Side-chain edits in a nanobody against Leucine-rich repeat-containing protein 1

The target was Leucine-rich repeat-containing protein 1 from Platyhelminthes.

Target sequence: MFTCLPFVKPCGKQIDHIDRRHAKLDQVPDEVLRSFRTLEECRLDANQIKELPKARNFFRLERIRYLTLSDNDLTRIPPGLGNFSQLVELDISRNDISELPPSIRLCDSLQIIDISNNPLQR

Starting nanobody, numbered sequentially like the target: QVQLVESGGGSVQAGGSLRLSCAASGYNVLNYGNGWFRQAPGKEREGVAALLGVLGFTYYADSVKGRFTVSLDNAKNTVYLQMNSLKPEDTALYYCAADLRFRIGSLRPEDYAYWGQGTQVTVSA

This is the structural model for those sequences.
């Protein structure tokens, strides 16, 4: 629906991948949230992110296909994860996640998930 | 390192049941993809059932759907294949396999990196 239009306030170029691995981040960077219409690949491995944004914007990444968040400080994944209908690969390994949201079953395109090295209870 | 040891094979009459076990070491069966495969003499190895336990995903070949059930016991780090209503065409060497790349729902042998030695299942008419 939304794209950058030449007659409206300029936005950044249409970004389909963001790689901010090893960037000493403590939260999901705003450039990811601003790119929700076009982003297909998001690599945020090896940071200190403690939680994913609760706001609907992060779970509006409607084109996201590859999302990696390994080696962070996450403790939970919000149920909005189920909105990622095009998600093919999810890496949330090496975090502190104790359970996955049941909504993960709504990720109809999911083929690869890495959940290793988490304190999963079920 | 990663080891998979199948057991529970044997001979049974058609209509009977067997339960195969796959004792795993070197990884946690709950958190990775595990599969059961079989190979009859002169045929290609084919997928029978697959499980990603932490997500509750199970997959079955059409030829065994409704008759076979894959499951696990996390405390014993063991994957099971309950085979009911066995037919002579189920006769094969059965293998346990693990996919440490965390694939969901794969019945393709090429998606699995680690394999057991196999256990023979023979179903007589």
């Amino acid at each position: 629906m939304f794209t950058c239009l030449p007659f409206v306030k300029p936005c950044g170029k249409q970004i389909d991948h963001i790689d901010r691995r090893h960037a000493k981040l403590d939260q999901v960077p705003d450039e990811v949230l601003r790119s929700f219409r076009t982003l297909e690949e998001c690599r945020l491995d090896a940071n200190q992110i403690k939680e994913l944004p609760k706001a609907r914007n992060f779970f509006r990444l409607e084109r996201i296909r590859y999302l990696t968040l390994s080696d962070n400080d996450l403790t939970r994944i919000p149920p909005g994860l189920g909105n990622f209908s095009q998600l093919v690969e999810l890496d949330i390994s090496r975090n502190d996640i104790s359970e996955l949201p049941p909504s993960i079953r709504l990720c109809d395109s999911l083929q690869i998930i890495d959940i290793s090295n988490n304190p999963l209870q079920r | 390192q990663v080891q998979l040891v199948e057991s529970g094979g044997g001979s049974v009459q058609a209509g009977g049941s067997l339960r195969l076990s796959c004792a795993a070491s070197g990884y946690n069966v709950l958190n990775y993809g595990n599969g059961w495969f079989r190979q009859a003499p002169g045929k290609e190895r084919e997928g029978v059932a697959a499980l990603l336990g932490v997500l509750g995903f199970t997959y079955y070949a059409d030829s065994v759907k409704g008759r076979f059930t894959v499951s696990l016991d996390n405390a014993k780090n063991t994957v099971y294949l309950q085979m009911n209503s066995l037919k002579p065409e189920d006769t094969a060497l059965y293998y346990c396999a693990a996919d440490l790349r965390f694939r969901i729902g794969s019945l393709r042998p090429e998606d699995y990196a680690y394999w057991g030695q196999g256990t023979q299942v023979t179903v007589s008419a």

All structures and effects on binding described here were computed by a prediction model, and none was measured in a laboratory.

In the first mutant, Gly105→Asn in CDR3 rendered the binder far more potent in predicted binding. The starting design had no reliable placement on the target, but the new asparagine itself made no lasting contact, so the contacts did not explain the gain. Asparagine is less flexible than glycine and may have steadied the loop. This mutant became the running best.

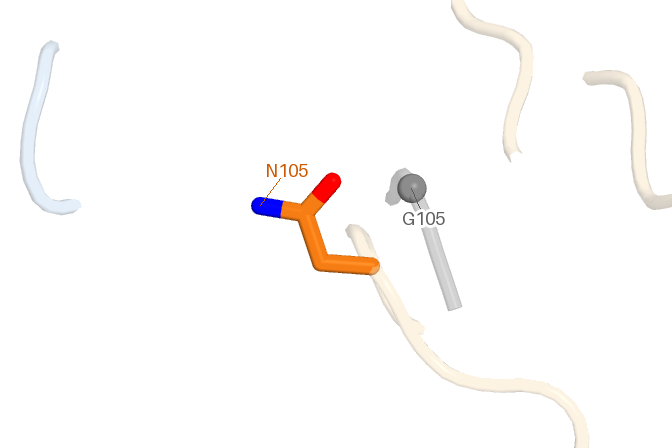
The binder's Gly105→Asn edit, with no target residue near enough to draw; close-ups show the old side chain in gray, the new one in orange and target residues in blue. Only one of the repeated predictions is pictured each time, with dashes for its possible hydrogen bonds; the text follows the consensus of the predictions, so the two can differ.

With Leu30→Gln + Asn31→Leu in CDR1, predicted binding went down sharply. Leu30 had rested against the target's Gln121 and Arg122, and Asn31 against its Leu120, whereas the mutant could not be placed with confidence. Exchanging the nonpolar and polar character of these neighbours may have disturbed the fit, though neither edit could be blamed separately.

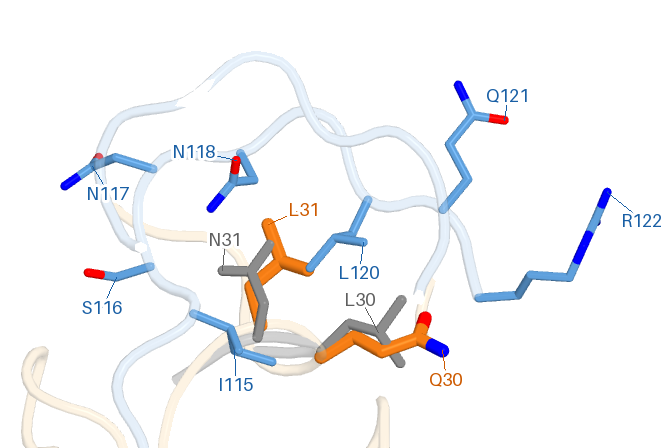
Leu30→Gln + Asn31→Leu laid onto the earlier pose, near target residues including Ile115, Leu120, Gln121 and Arg122.

The Asn31→Ser mutant was predicted to bind better and became the running best. Position 31 shifted its contact from the target's Leu120 to Ile115. In CDR2, Val54 gained packing against the target's Leu100, and Gly56 gained a backbone hydrogen bond to its Arg105. The shorter side chain plausibly allowed the binder to settle more closely.

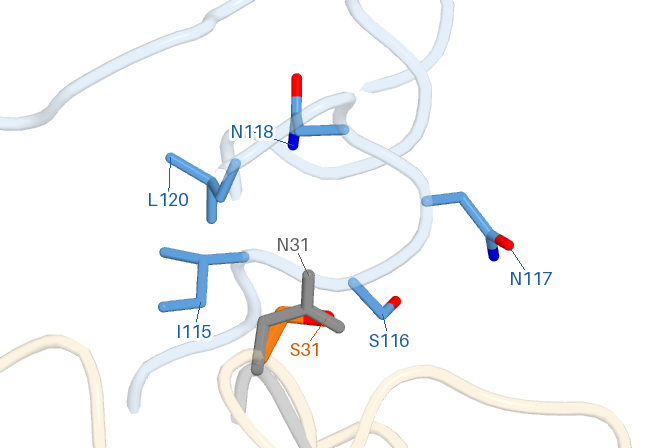
Asn31→Ser, with target residues Ile115, Ser116, Asn117, Asn118 and Leu120.

Arg101→Tyr in CDR3 appeared to hurt modelled binding severely. The arginine had formed a salt bridge with the target's Glu89 and lain against Ile112 and Asp114, but with tyrosine no dependable pose emerged. A rigid, neutral ring was probably a poor substitute for a long, flexible cation beside acidic residues.

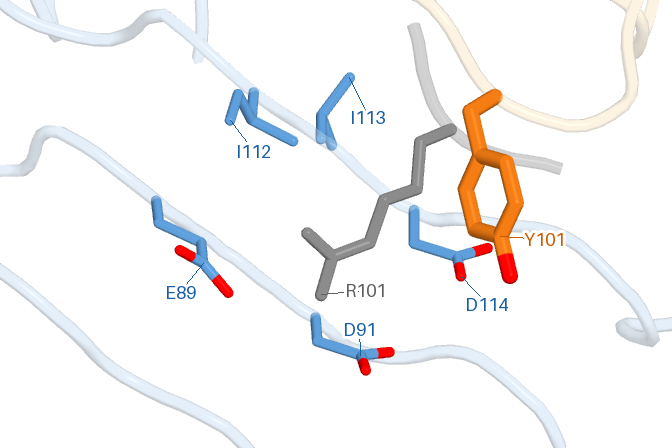
Arg101→Tyr, with target residues Glu89, Asp91, Ile112, Ile113 and Asp114.

When Ile104→Tyr was introduced in CDR3, the prediction was a large impairment. Like isoleucine, tyrosine packed against the target's Leu110 and Gln111 and shared a main-chain hydrogen bond with Gln111, and it also reached Ile113. In CDR2, however, Leu52 lost the target's Ile115, while Gly56 and Phe57 lost its Arg105. The larger ring seemed to gain its local contact by displacing another loop.

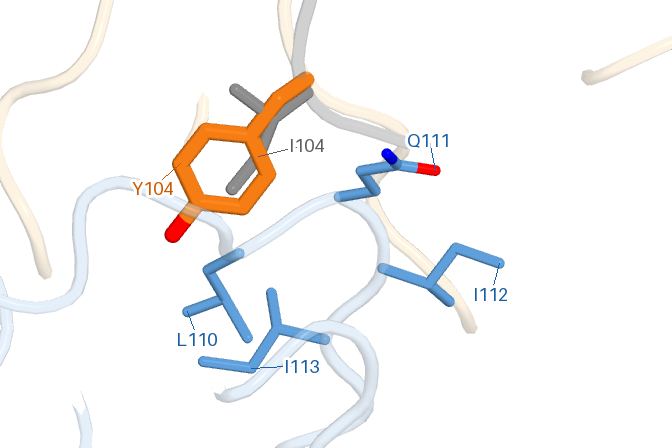
Ile104→Tyr, with target residues Leu110, Gln111, Ile112 and Ile113.

Leu52→Trp in CDR2 made the binder a much weaker predicted partner. Leucine had made a hydrophobic contact with the target's Ile115, and the tryptophan mutant had no trustworthy pose. Both side chains are largely nonpolar, so the likelier difficulty was the bulk of the indole.

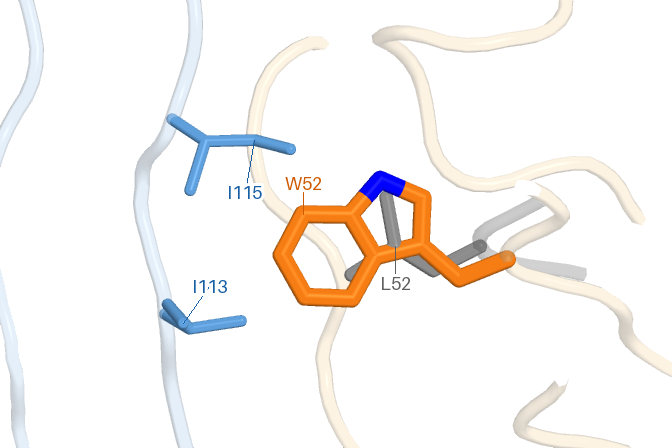
Leu52→Trp, with target residues Ile113 and Ile115.

On making Phe57→Tyr + Phe102→Trp, in CDR2 and CDR3 respectively, computed binding fell steeply. Tyr57 still lay against the target's Arg105. Trp102 kept the main-chain hydrogen bond to the target's Ile113 but lost the packing that phenylalanine had made there. The binder's Leu52, Gly56 and Leu100 also lost their contacts with Ile115, Arg105 and Ser116, respectively. The larger ring at 102 may have unseated the binder, but the pairing left the cause open.

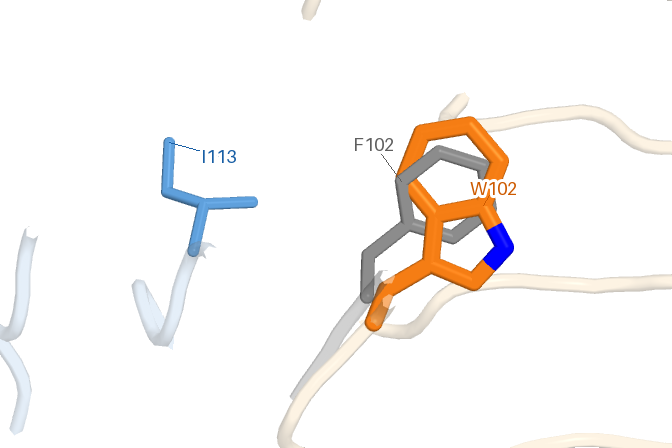
The Phe102→Trp edit of this mutant, with target residue Ile113.

The Phe57→Thr mutant was expected to bind far worse and was dropped. Phenylalanine had packed against the target's Arg105, and with threonine the binder's position became uncertain. An aromatic face can cover an arginine side chain and attract its charge, which a short, polar residue would do poorly.

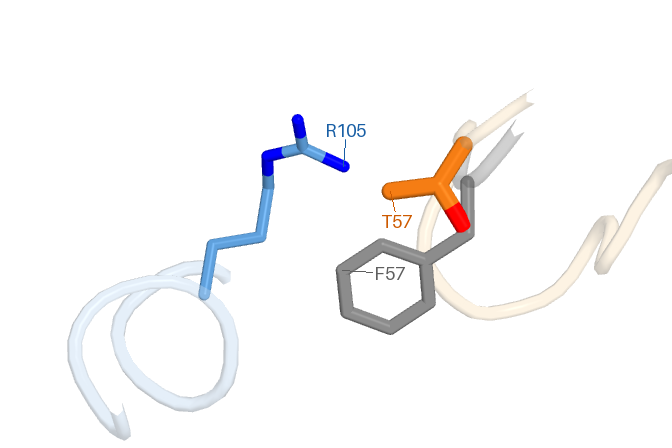
Phe57→Thr laid onto the earlier pose, with target residue Arg105.

Tyr32→Leu in CDR1 seemed to harm predicted binding greatly. Tyrosine had rested on the target's Ser116, whereas leucine held no consistent contact. The binder also lost the packing of Val54 on the target's Leu100 and the hydrogen bond from Gly56 to Arg105. Reaching this part of the target apparently called for a longer, broader side chain.

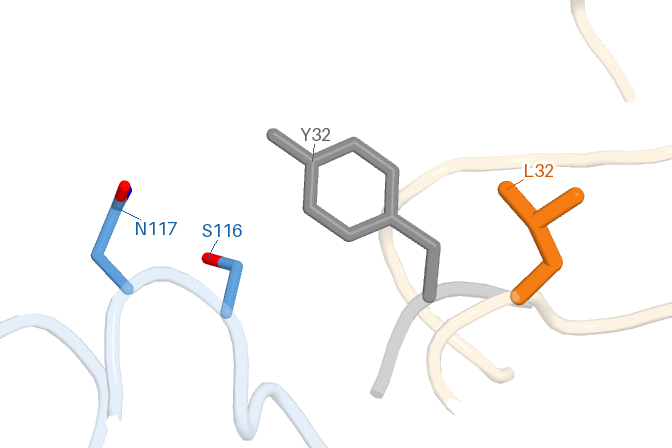
Tyr32→Leu, with target residues Ser116 and Asn117.

For Arg101→Glu, the computed verdict was a severe impairment. In place of arginine's salt bridge to the target's Glu89 and its packing on Ile112 and Asp114, there was no credible pose. Glutamate would probably be repelled by the acidic residues here. Since neutral tyrosine had also fared badly, arginine's shape, charge or both seemed to matter.

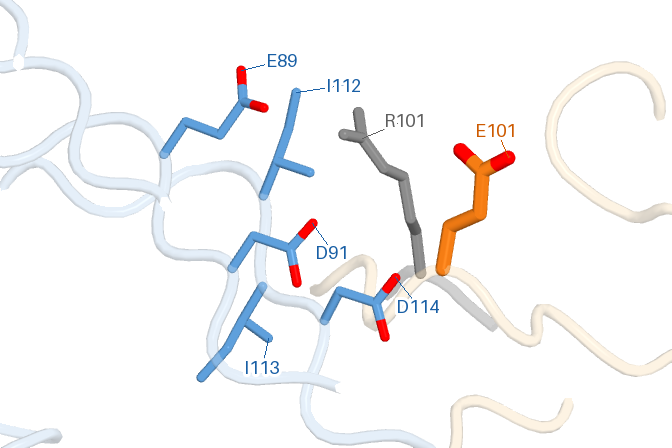
Arg101→Glu laid onto the earlier pose, with target residues Glu89, Asp91, Ile112, Ile113 and Asp114.

Phe102→Pro rendered the binder far less potent in the prediction. Phenylalanine had engaged the target's Ile113 through both packing and a main-chain hydrogen bond, and the proline mutant did not settle into a reliable complex. Proline lacks an amide hydrogen and restricts the backbone, so it probably disrupted pairing with the target strand as well as removing the aromatic surface.

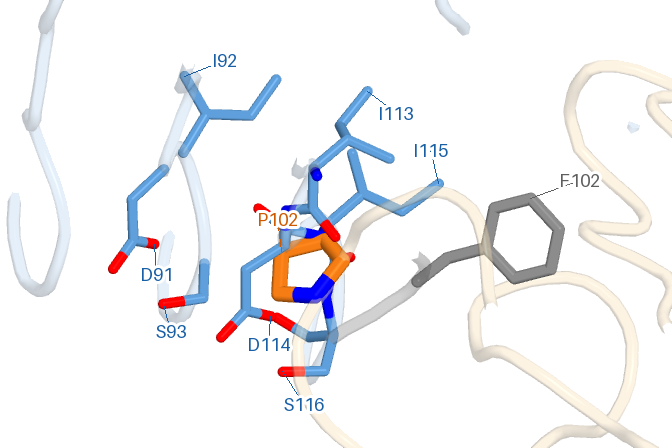
Phe102→Pro laid onto the earlier pose, near target residues including Asp91, Ile113, Asp114 and Ile115.

With Leu55→Trp in CDR2, modelled binding dropped markedly. Leucine had packed against the target's Leu100 and Ile104. Tryptophan kept Ile104 and the backbone hydrogen bond to Arg105, but exchanged Leu100 for packing on Arg105 and Leu110. Elsewhere, the binder's Gly56 lost its bond to Arg105 and Phe102 its packing on Ile113. The indole appeared too large to occupy this hydrophobic patch without shifting its neighbours.

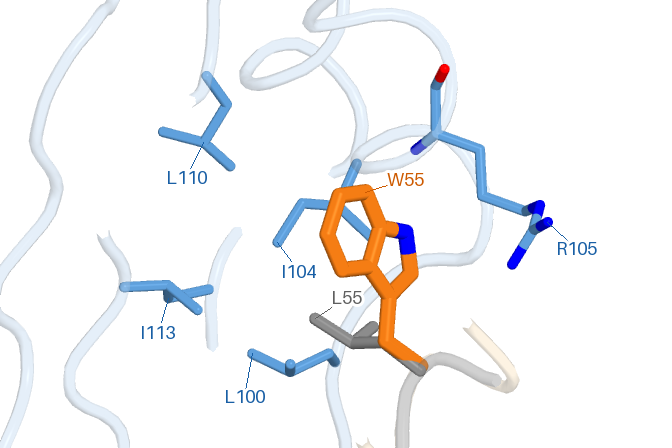
Leu55→Trp, with target residues Leu100, Ile104, Arg105, Leu110 and Ile113.

The Ser31→Asp mutant was a much poorer binder by prediction and was discarded. Serine had sat against the target's Ile115, while aspartate left the pose undetermined. Asparagine, of similar size, had been compatible with a defined complex, which suggested that the trouble was a negative charge beside a nonpolar surface.

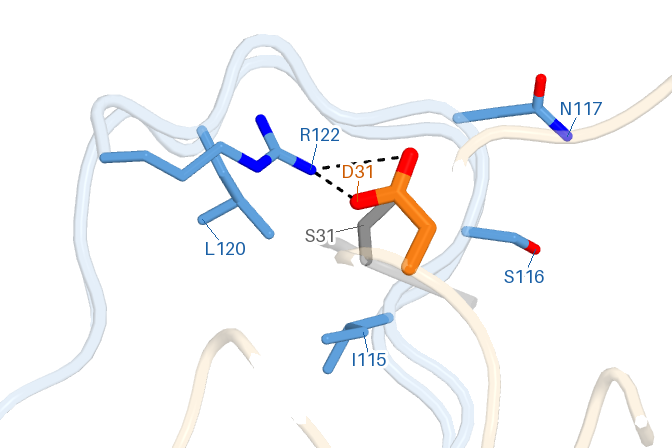
Ser31→Asp, with target residues Ile115, Ser116, Asn117, Leu120 and Arg122.

Phe57→Lys looked highly damaging to computed binding. The ring's contact with the target's Arg105 was removed, and no convincing pose remained. Lysine would have set one positive charge beside another, but the similar result with threonine pointed to loss of the aromatic ring as a common cause.

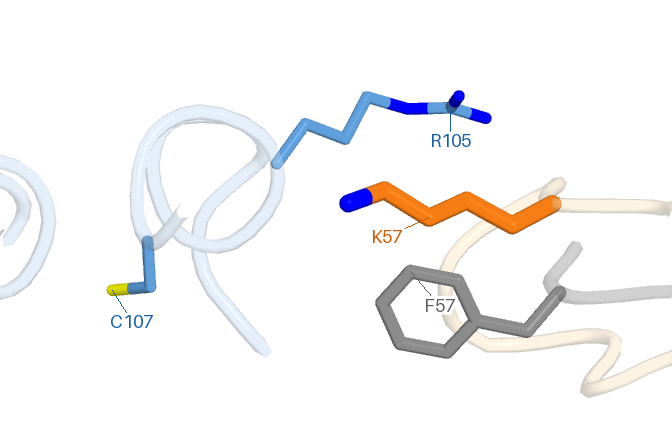
Phe57→Lys, with target residues Arg105 and Cys107.

Introducing Leu52→Tyr led to a large predicted impairment. Leucine's packing on the target's Ile115 again gave way to a binder that could not be confidently positioned. Tyrosine and tryptophan together suggested that this space accommodated a branched aliphatic side chain much more readily than a large aromatic one.

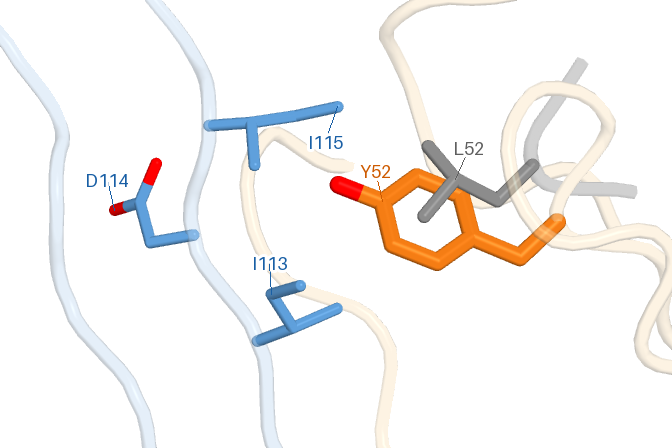
Leu52→Tyr, with target residues Ile113, Asp114 and Ile115.

Tyr32→Trp + Leu100→Ala, in CDR1 and CDR3, rendered the binder more potent in predicted binding. Both original residues had packed on the target's Ser116. Tryptophan kept that contact, while alanine only grazed Ile113, Asp114 and Ser116. Shrinking one residue may have made room for the other, although neither edit was tried alone. Arg101 lost its salt bridge to the target's Glu89, so that bridge was apparently dispensable. Both edits were carried forward in the new running best.

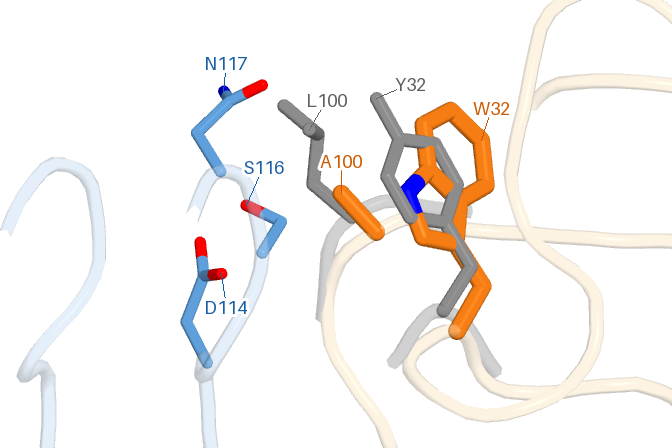
Tyr32→Trp + Leu100→Ala, with target residues Asp114, Ser116 and Asn117.

When Phe102→Leu was made, expected binding went down substantially. Leucine preserved the main-chain hydrogen bond and packing with the target's Ile113, and also touched Ile115. However, the binder's Leu52 lost Ile115, and Leu55 lost the target's Leu100. The backbone bond was evidently insufficient, and phenylalanine's particular shape may have helped to hold CDR2 in place.

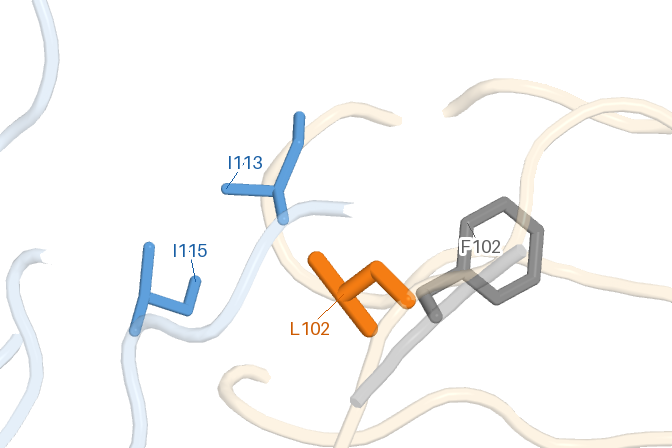
Phe102→Leu, with target residues Ile113 and Ile115.

The Val54→Trp mutant in CDR2 was predicted to bind worse and was set aside, though the loss was milder than the earlier ones. Valine had packed against the target's Leu100, Ile115 and Arg122. Tryptophan kept the first two and exchanged Arg122 for Glu99 and Leu120, while the binder's Leu55 gained contact with Ile115. These broader contacts did not readily explain the decline.

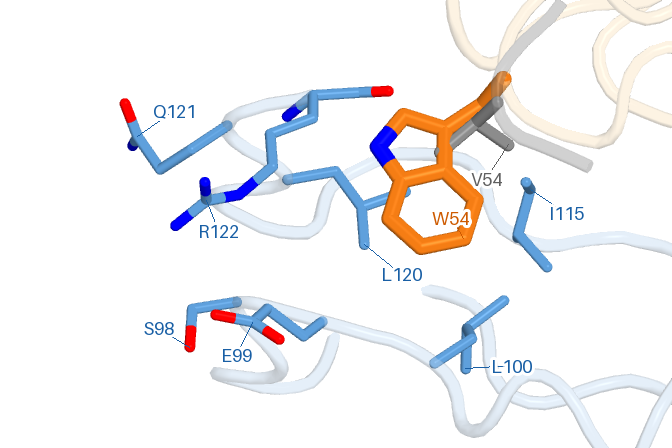
Val54→Trp, near target residues including Glu99, Leu100, Ile115, Leu120 and Arg122.

The best design overall therefore carried Asn31→Ser + Tyr32→Trp + Leu100→Ala + Gly105→Asn. It was predicted to bind far better than the starting nanobody, with a confidently modelled interface.

Final sequence: QVQLVESGGGSVQAGGSLRLSCAASGYNVLSWGNGWFRQAPGKEREGVAALLGVLGFTYYADSVKGRFTVSLDNAKNTVYLQMNSLKPEDTALYYCAADARFRINSLRPEDYAYWGQGTQVTVSA

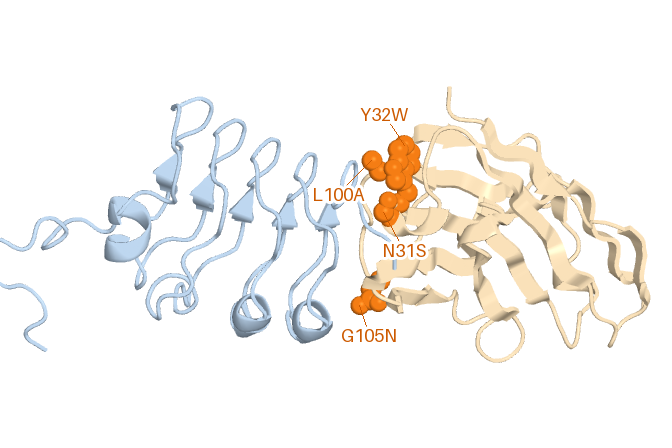
The final complex, with the target in pale blue, the binder in pale orange and side chains that differ from the start as orange spheres.

The predictions favored a binder whose CDR3 lay along the target from Leu110 to Asp114. Phenylalanine at 102 and isoleucine at 104 combined packing with main-chain hydrogen bonds to the target's Ile113 and Gln111, respectively. Arginine was preferred at 101, against Ile112 and Asp114, even though its salt bridge did not persist, and Arg103 also packed on Ile112. Asparagine was favored over glycine at 105 without any lasting contact of its own.

In CDR2, they favored modest aliphatic side chains, Leu52, Val54 and Leu55, over the hydrophobic surface formed by the target's Leu100, Ile104 and Ile115, with the aromatic Phe57 against Arg105. In CDR1, they favored small, neutral serine at 31 and a large aromatic residue at 32 against the target's Ser116, best as tryptophan paired with alanine at the binder's position 100. Leu30 rested on the target's Arg122 and was never changed alone.

The changes they disfavored were large aromatic rings at binder positions 52, 54, 55 and 104, acidic residues at 31 and 101, tyrosine at 101, and removal of the ring at 32, 57 or 102. Side chains that reached additional target residues often did so at the expense of contacts elsewhere, so the predictions rewarded a close mutual fit of the three loops more than added bulk.